# Fitting a nanobody to a Sphingomonas toxin

The surface we followed on this Sphingomonas toxin was mostly helical, with a short strand near the start of the chain along one edge. It offered the binder, a 119-residue nanobody, a mixture of hydrophobic side chains, charged groups and exposed backbone.

Target sequence: MARYRLSRAAGADLVDLYLFGVEQFGTVQADRYAAGLEACFAMLADNPNLAREREQLRQRPRAFRYKAHLIFCQAEADGIPVLRIRHGREDWLTDD

Starting nanobody: QVQLQESGGGLVQAGGSLRLSCAASGSISVFFRRGWYRQAPGKLRELVAAIYIGGSTTYADSVKGRFTISRDNAKNTVYLQMNSLKAEDTAVYYCNAFGYTPEESEGYWGQGTQVTVSS

The predicted pose of the binder on its target:
């Protein structure tokens, strides 16, 4: 299996979005959403080019959309670090 | 680092039951998903059952109604109760988890435990 890992910030993002999902939609839907995100992490680890480089951002991270969220990552020789998971309506162009 | 240790595998006759256990140790804040995969000789590893942080479960069609995943959060352990075992259930069963730690989050795998169902 190709390897993915979440940065501390991305892990915290996942916890936050999970808790928000529980609040808004209940645990069943929040579980499904988190499972879908994990499936995306695994898929991106196998196929990093599915995440398109965002030259508009200072670090030029790769991004992949899963429903209401963007997964920000890089590609490395030994895996794929997930850097952030941001809601698509957030103003991430001004945050760095 | 998180380590996963399986136990409970072995030889059982068709129609019998086994309960697999997977104890987690190490530094982990939360498990988003814990589960069981299996791999028979010459086949790809396949998901058998998973339990998510909120308690939702999913099962492979081939095991629905016969297998039950459960957890004991106090012992950091997940279980797979396997009933009405068939020869086709013969495989190495792997515990797997995805969890959050203070440093980094990643997927974790156990070493696997053999289940052999004789006819």
């Amino acid at each position: 299996m190709a390897r993915y890992r979440l940065s501390r910030a991305a892990g915290a993002d996942l916890v936050d979005l999970y808790l928000f999902g529980v609040e808004q939609f209940g645990t069943v839907q929040a579980d499904r959403y988190a499972a879908g995100l994990e499936a995306c992490f695994a898929m991106l680890a196998d196929n990093p080019n599915l995440a398109r480089e965002r030259e508009q951002l200072r670090q030029r991270p790769r991004a992949f959309r899963y429903k209401a969220h963007l997964i920000f990552c890089q590609a490395e020789a030994d895996g794929i670090p997930v850097l952030r998971i941001r809601h698509g309506r957030e103003d991430w162009l001004t945050d760095d | 680092q998180v380590q996963l240790q399986e136990s409970g595998g072995g030889l059982v006759q068709a129609g019998g039951s086994l309960r697999l256990s997977c104890a987690a140790s190490g530094s982990i804040s939360v498990f988003f998903r814990r589960g069981w995969y299996r791999q028979a000789p010459g086949k790809l590893r396949e998901l058998v059952a998973a339990i998510y942080i909120g308690g939702s479960t999913t099962y492979a069609d081939s095991v629905k109604g016969r297998f039950t995943i459960s957890r004991d959060n106090a012992k950091n352990t997940v279980y797979l109760q396997m009933n009405s075992l068939k020869a086709e259930d013969t495989a190495v069963y792997y515990c797997n988890a995805f969890g959050y730690t203070p440093e980094e989050s990643e997927g974790y795998w156990g070493q696997g435990t053999q289940v052999t169902v004789s006819s």

Every structure and binding outcome here was a computational estimate, and none was measured. A script chose the mutations and applied them to the best design so far, the baseline. Mutations always refer to the nanobody, which is numbered sequentially rather than by an antibody scheme.

## Trial 1: Y52I, G54S and S105R

Together, Y52I, G54S and S105R were predicted to hurt binding badly. In the starting nanobody, Y52 of CDR2 lay against target D31 and A35, and the G54 backbone hydrogen-bonded to target Y18 and D31. In CDR3, S105 paired backbone to backbone with target L6. The variant could not be placed reliably, so no single mutation could be blamed, and the baseline stood.

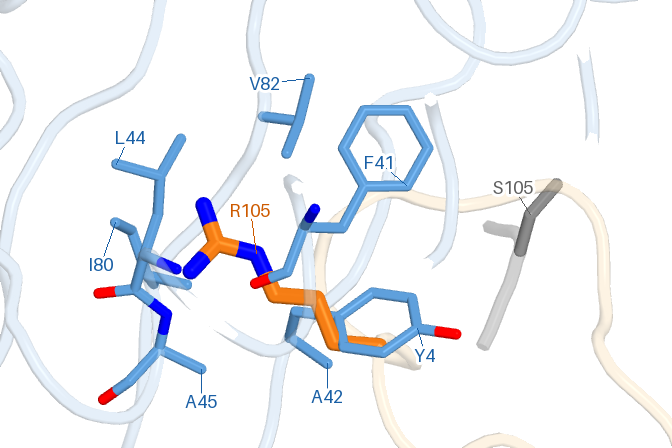
S105R is overlaid on the earlier pose, with the old side chain gray, the new one orange and target residues, including Y4 and F41, blue. Each close-up shows one of several predicted models, with close polar atoms joined by dashes; the text goes by what most predictions agree on, which may be fewer bonds.

## Trial 2: Y52N

With Y52N in place, the binder was predicted to underperform the baseline by a wide margin. No dependable pose emerged. Asparagine is smaller and more polar than tyrosine, and probably could not replace the broad ring resting on target D31 and A35.

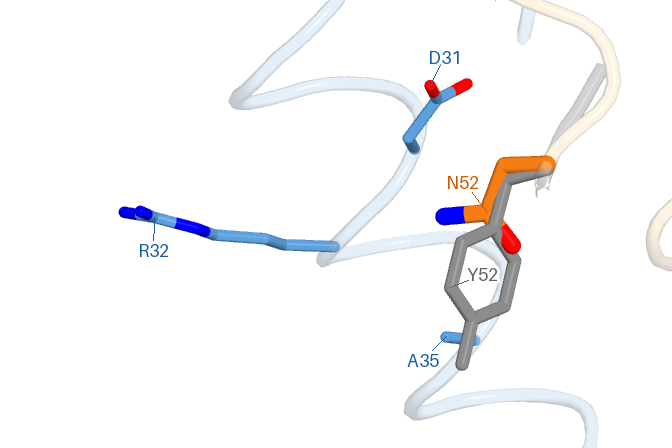
Y52N is laid onto the earlier pose beside target D31, R32 and A35.

## Trial 3: I53L and G107Q

Given I53L and G107Q, the variant was expected to surpass the baseline in binding the target. Leucine met target Y18 as isoleucine had, while glutamine in CDR3 reached target Y4, where glycine had made no lasting contact. That added surface was a plausible explanation, though neither mutation was tested alone. Both were carried forward.

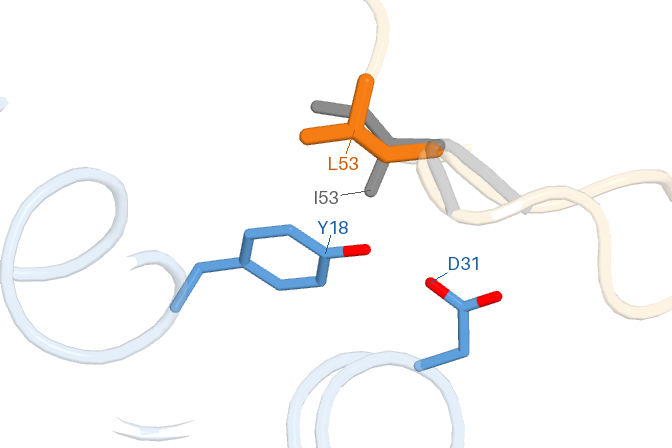
I53L appears with target Y18 and D31.

## Trial 4: T58N

The T58N mutation was predicted to be neutral for binding. At this CDR2 position neither side chain held a contact with the target, so exchanging one small polar residue for another presumably mattered little. The baseline kept threonine.

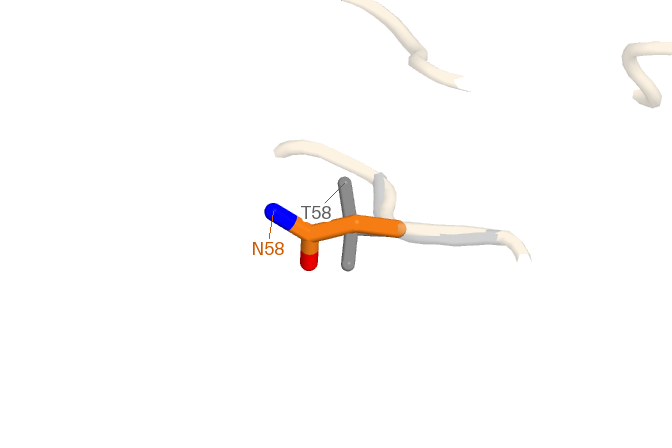
T58N is shown with no target residue near enough to draw.

## Trial 5: E106G

With E106G in CDR3, the binder roughly matched the baseline in predicted binding. The glutamate's salt bridge to target R3 vanished, and glycine only grazed target Y4. Binder E104 also lost its bridge to target R5, while binder Y100 gained contact with target A12. Those charge pairs may have been worth little, or their loss was offset. The mutation was not kept.

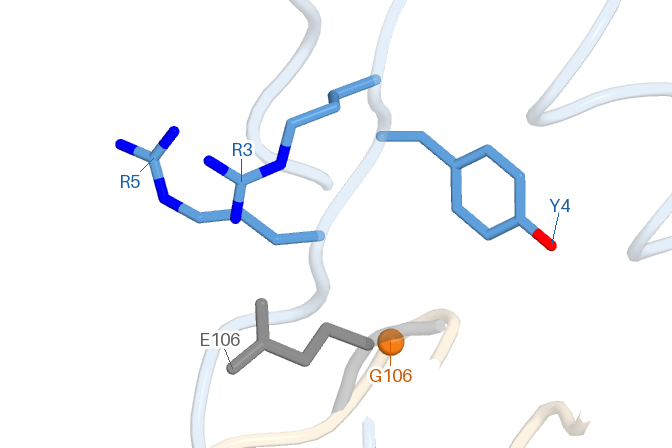
E106G is seen alongside target R3, Y4 and R5.

## Trial 6: G99V and Q107D

Given G99V and Q107D, binding was expected to fall far short of the baseline. In CDR3, G99 had made no steady target contact, and Q107 had leaned on target Y4. The variant's placement was too uncertain to reveal a cause. Valine might have distorted the loop, or the shorter, charged aspartate might have suited its surroundings poorly.

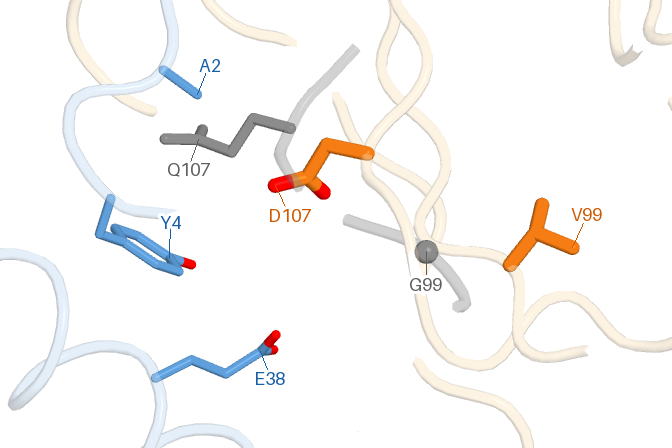
Q107D and G99V are drawn with target A2, Y4 and E38.

## Trial 7: F98L and E106N

The F98L and E106N pair was predicted to hurt binding. F98 of CDR3 had nestled among target Y4, L6, L14, E38 and F41, whereas leucine reached only L6 and E38. Binder position 106 traded its salt bridge to target R3 for packing and a backbone-directed hydrogen bond at target L6.

Elsewhere, binder Y100 picked up target A12, but binder E104 lost its bridge to target R5, and binder S105 its bond to target L6. An underfilled pocket was a likely contributor, although the two mutations could not be separated.

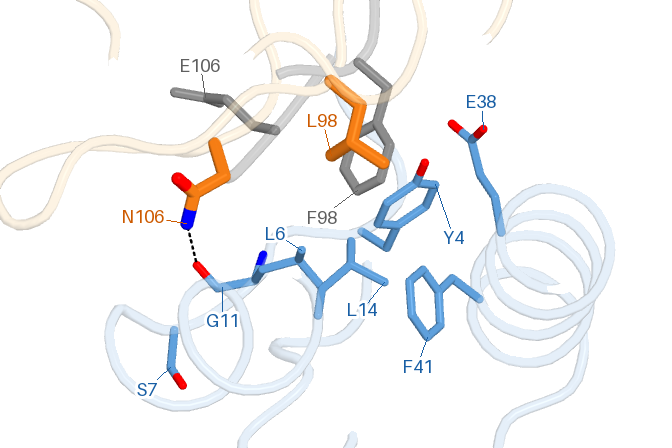
F98L and E106N appear among target residues including Y4, L6, L14, E38 and F41.

## Trial 8: F32Y

With F32Y in place, predicted binding dropped far below the baseline. F32 of CDR1 had rested on target L14 and V15, and the variant yielded no trustworthy pose. Tyrosine adds only a hydroxyl, which suggested that this hydrophobic site lacked either room or a hydrogen-bonding partner for it.

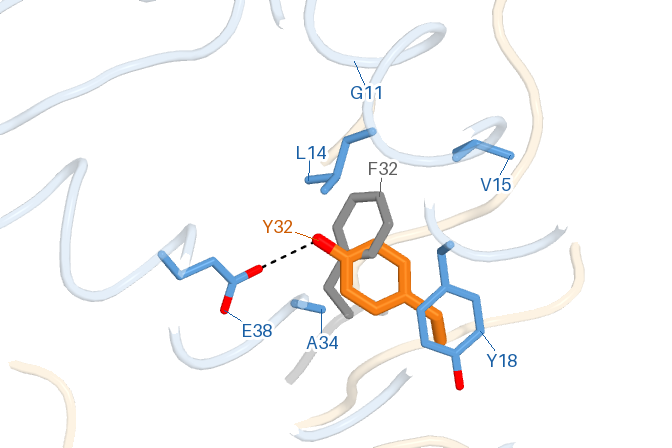
F32Y is shown near target L14, V15, Y18 and E38.

## Trial 9: F32N and G55L

Given F32N and G55L, the variant was expected to bind much more weakly than the baseline. Asparagine removed the ring that had covered target L14 and V15, while leucine replaced a CDR2 glycine whose backbone had bonded to target D31. Either lost packing or a strained loop could have been responsible, and there was no reliable pose to tell us which.

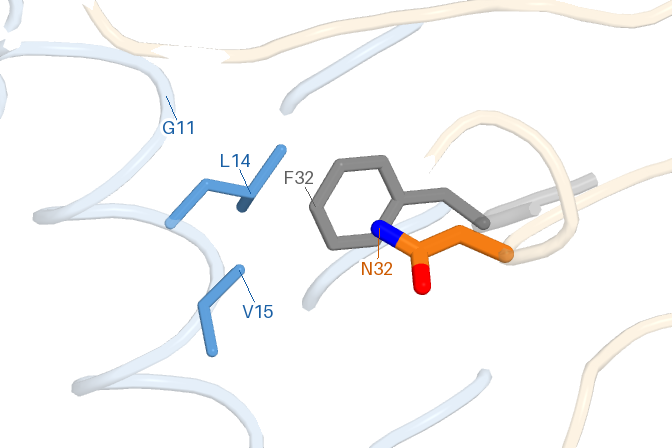
F32N is superimposed on the earlier pose with target G11, L14 and V15.

## Trial 10: F98Y

The F98Y mutation was predicted to hurt binding severely, and the complex could not be modelled with confidence. Phenylalanine had occupied a largely hydrophobic pocket involving target Y4, L6, L14 and F41. Even with target E38 nearby, the extra hydroxyl probably caused crowding or was costly to bury.

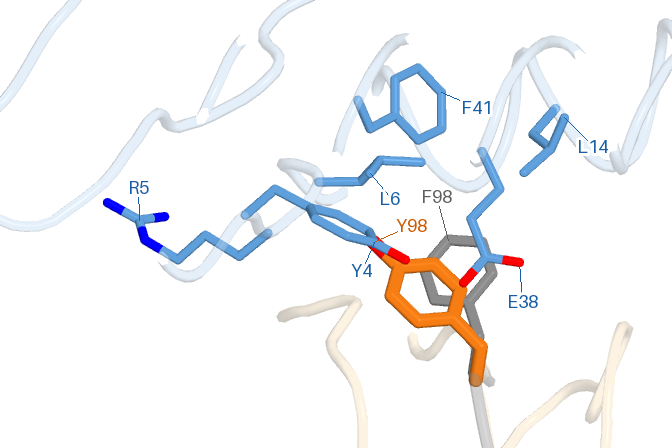
F98Y is placed on the earlier pose amid target Y4, L6, L14, E38 and F41.

## Trial 11: L53M and S105N

With L53M and S105N in place, the binder was predicted to underperform the baseline. Methionine still touched target Y18. Asparagine kept the pairing with target L6 and added hydrogen bonds to the backbone of target L6 and S7, while binder E104 lost its bridge to target R5. These contacts did not clearly explain the decline, though new hydrogen bonds must always repay the cost of displacing water.

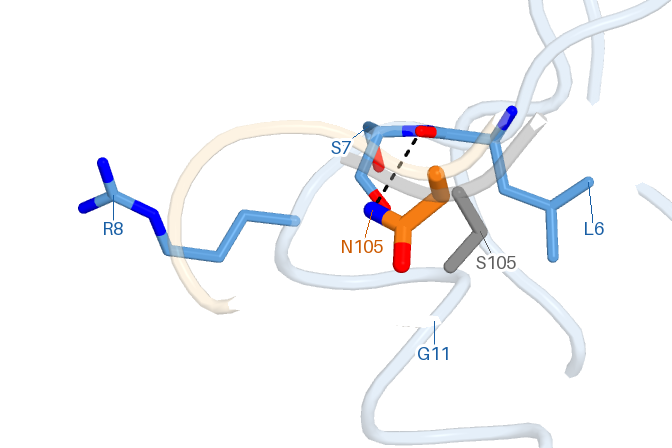
S105N is drawn beside target L6, S7, R8 and G11.

## Trial 12: T58N, S105G and E106G

Given T58N, S105G and E106G, the variant was expected to bind better than the baseline. Binder N58 stayed clear of the target, G105 preserved the backbone pairing with target L6, and G106 merely skimmed the strand. The salt bridges to target R3 and R5 disappeared. Binder Y100 left target V15 to lie against target R8 and hydrogen-bond to its backbone.

T58N and E106G had each been neutral alone, which pointed to S105G or to the combination. Perhaps adjacent glycines let CDR3 settle more comfortably. All three mutations entered the baseline.

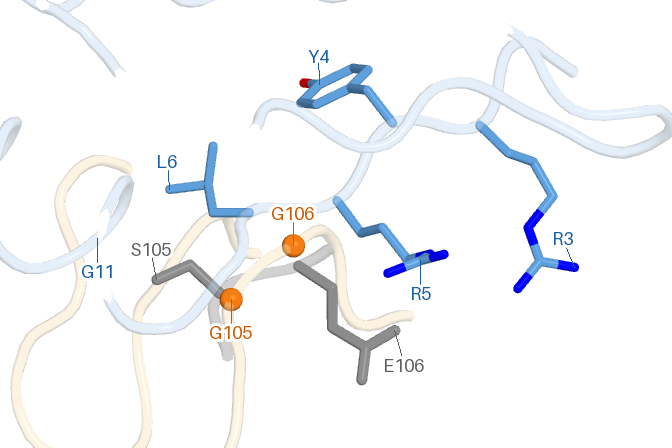
S105G and E106G appear with target R3, Y4, R5 and L6.

## Trial 13: G105R

The G105R mutation made little difference to predicted binding. Arginine only brushed target L6, giving up the backbone pairing. Binder F98 also lost target L6, and binder Y100 its bond to target R8. In return, binder F32 reached target Y18, and binder E104 met target S7 and R8. Gains and losses apparently balanced, and glycine stayed.

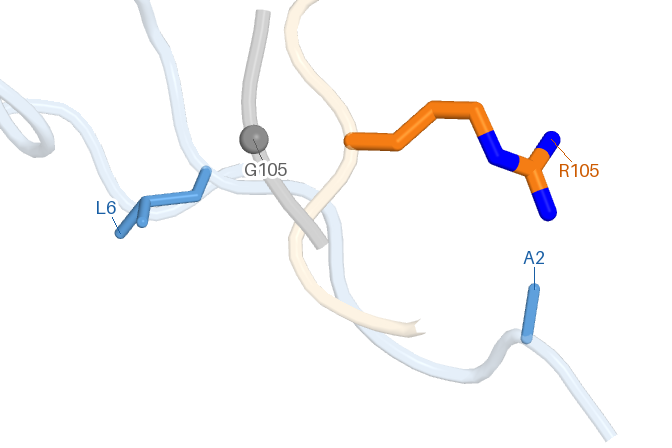
G105R is seen with target A2 and L6.

## Trial 14: F32D and G106V

With F32D and G106V in place, the binder trailed the baseline badly in predicted binding, and no convincing pose was found. Binder G106 had lightly touched the target strand, while F32 had covered target L14 and V15. A charge against that hydrophobic patch was the natural suspect, but valine could also have restricted CDR3.

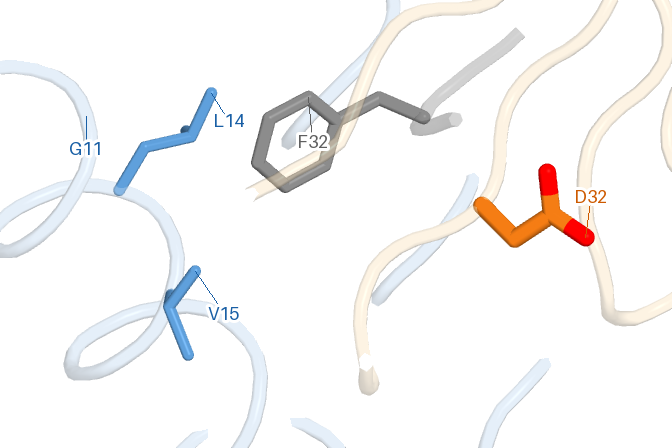
F32D is shown beside target G11, L14 and V15.

## Trial 15: Y100L

Given Y100L, the variant was expected to surpass the baseline in binding. This CDR3 residue gave up its packing and hydrogen bond with target R8 but stayed against target G11, and binder F32 gained contact with target Y18. Glycine leaves a shallow hollow on a helix, and leucine may have fitted it more neatly than the bulkier tyrosine. The mutation was carried forward.

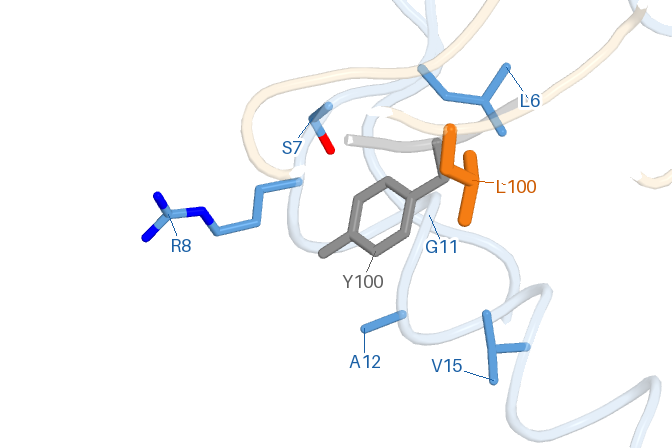
Y100L appears among target residues including R8, G11, A12 and V15.

## Trial 16: L53N and S56V

The L53N and S56V mutations were predicted to hurt binding greatly. Asparagine still touched target Y18, though with a more polar surface. Valine retained the packing and backbone bond at target D31 but lacked serine's hydrogen-bonding hydroxyl.

The whole pose shifted. Binder G54 lost its bond to target Y18, and binder F98 lost target Y4 and E38. New contacts from the binder framework, L44 with target M1 and R3 and R45 with target M1, evidently did not compensate. Neither mutation could be singled out.

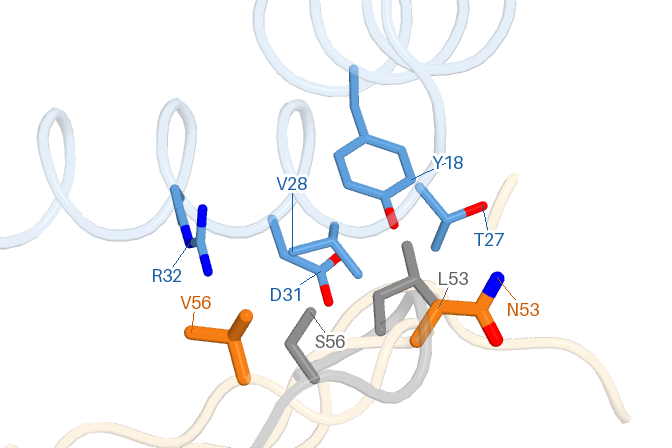
S56V and L53N are drawn with target Y18, T27, V28, D31 and R32.

## Trial 17: L100A

With L100A in place, the binder was predicted to underperform the baseline. Alanine scarcely reached target G11, and binder F32 lost its contact with target Y18. Set beside tyrosine and leucine, this suggested that a medium-sized hydrophobic side chain fitted the site best. Leucine remained.

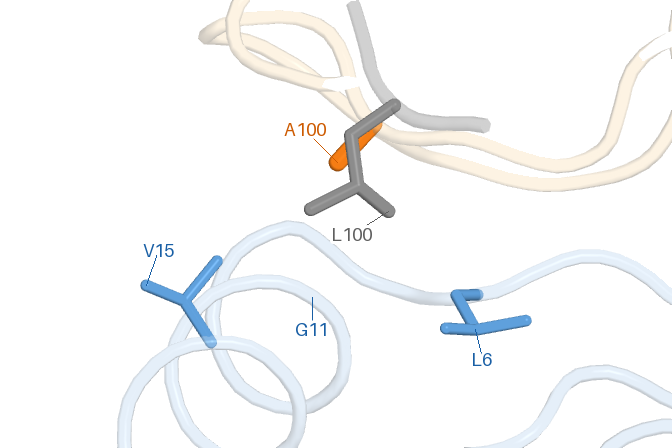
L100A is shown near target L6, G11 and V15.

## What the target asked of a binder

The best design came from trial 15 and carried I53L, T58N, Y100L, S105G, E106G and G107Q. Its predicted binding was far better than that of the starting nanobody, and its interface was modelled with confidence.

Final nanobody: QVQLQESGGGLVQAGGSLRLSCAASGSISVFFRRGWYRQAPGKLRELVAAIYLGGSTNYADSVKGRFTISRDNAKNTVYLQMNSLKAEDTAVYYCNAFGLTPEEGGQYWGQGTQVTVSS

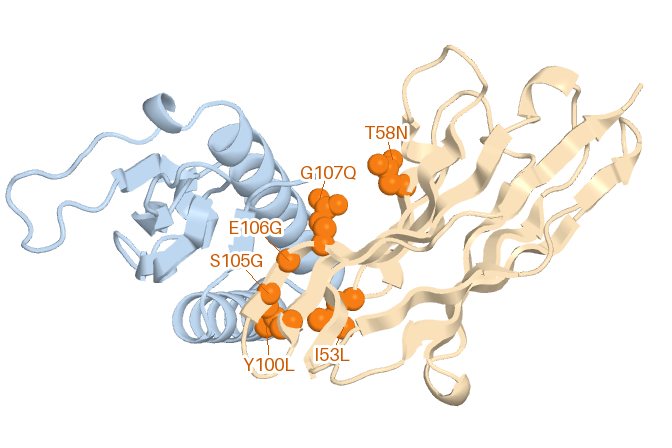
The whole final complex shows the target in pale blue and the binder in pale orange, with side chains that differ from the start as orange spheres.

The predictions favored two phenylalanines at the heart of the interface: binder F32 against target L14, V15 and Y18, and binder F98 among target Y4, L6, L14, E38 and F41. Binder R33 formed a salt bridge with target E38, though its importance was never tested.

In CDR2, they favored a binder with aromatic Y52 over target D31 and A35, and hydrophobic L53 against target Y18. The small residues G54, G55 and S56 supplied hydrogen bonds to target D31. Every variant that enlarged one of them fared badly, although always alongside other mutations.

In CDR3, the preferred design placed leucine at 100 over target G11, glycines at 105 and 106 along the target strand, and glutamine at 107, which packed against and hydrogen-bonded to target Y4. Binder position 105 also tolerated arginine, and the salt bridges to target R3 and R5 appeared dispensable.

The predictions argued against shrinking binder position 100 to alanine, removing the ring at 52, or adding even a hydroxyl at 32 or 98. Overall, they favored closely fitted hydrophobic side chains and an intact set of hydrogen bonds around target D31 over extra polar contacts along the strand.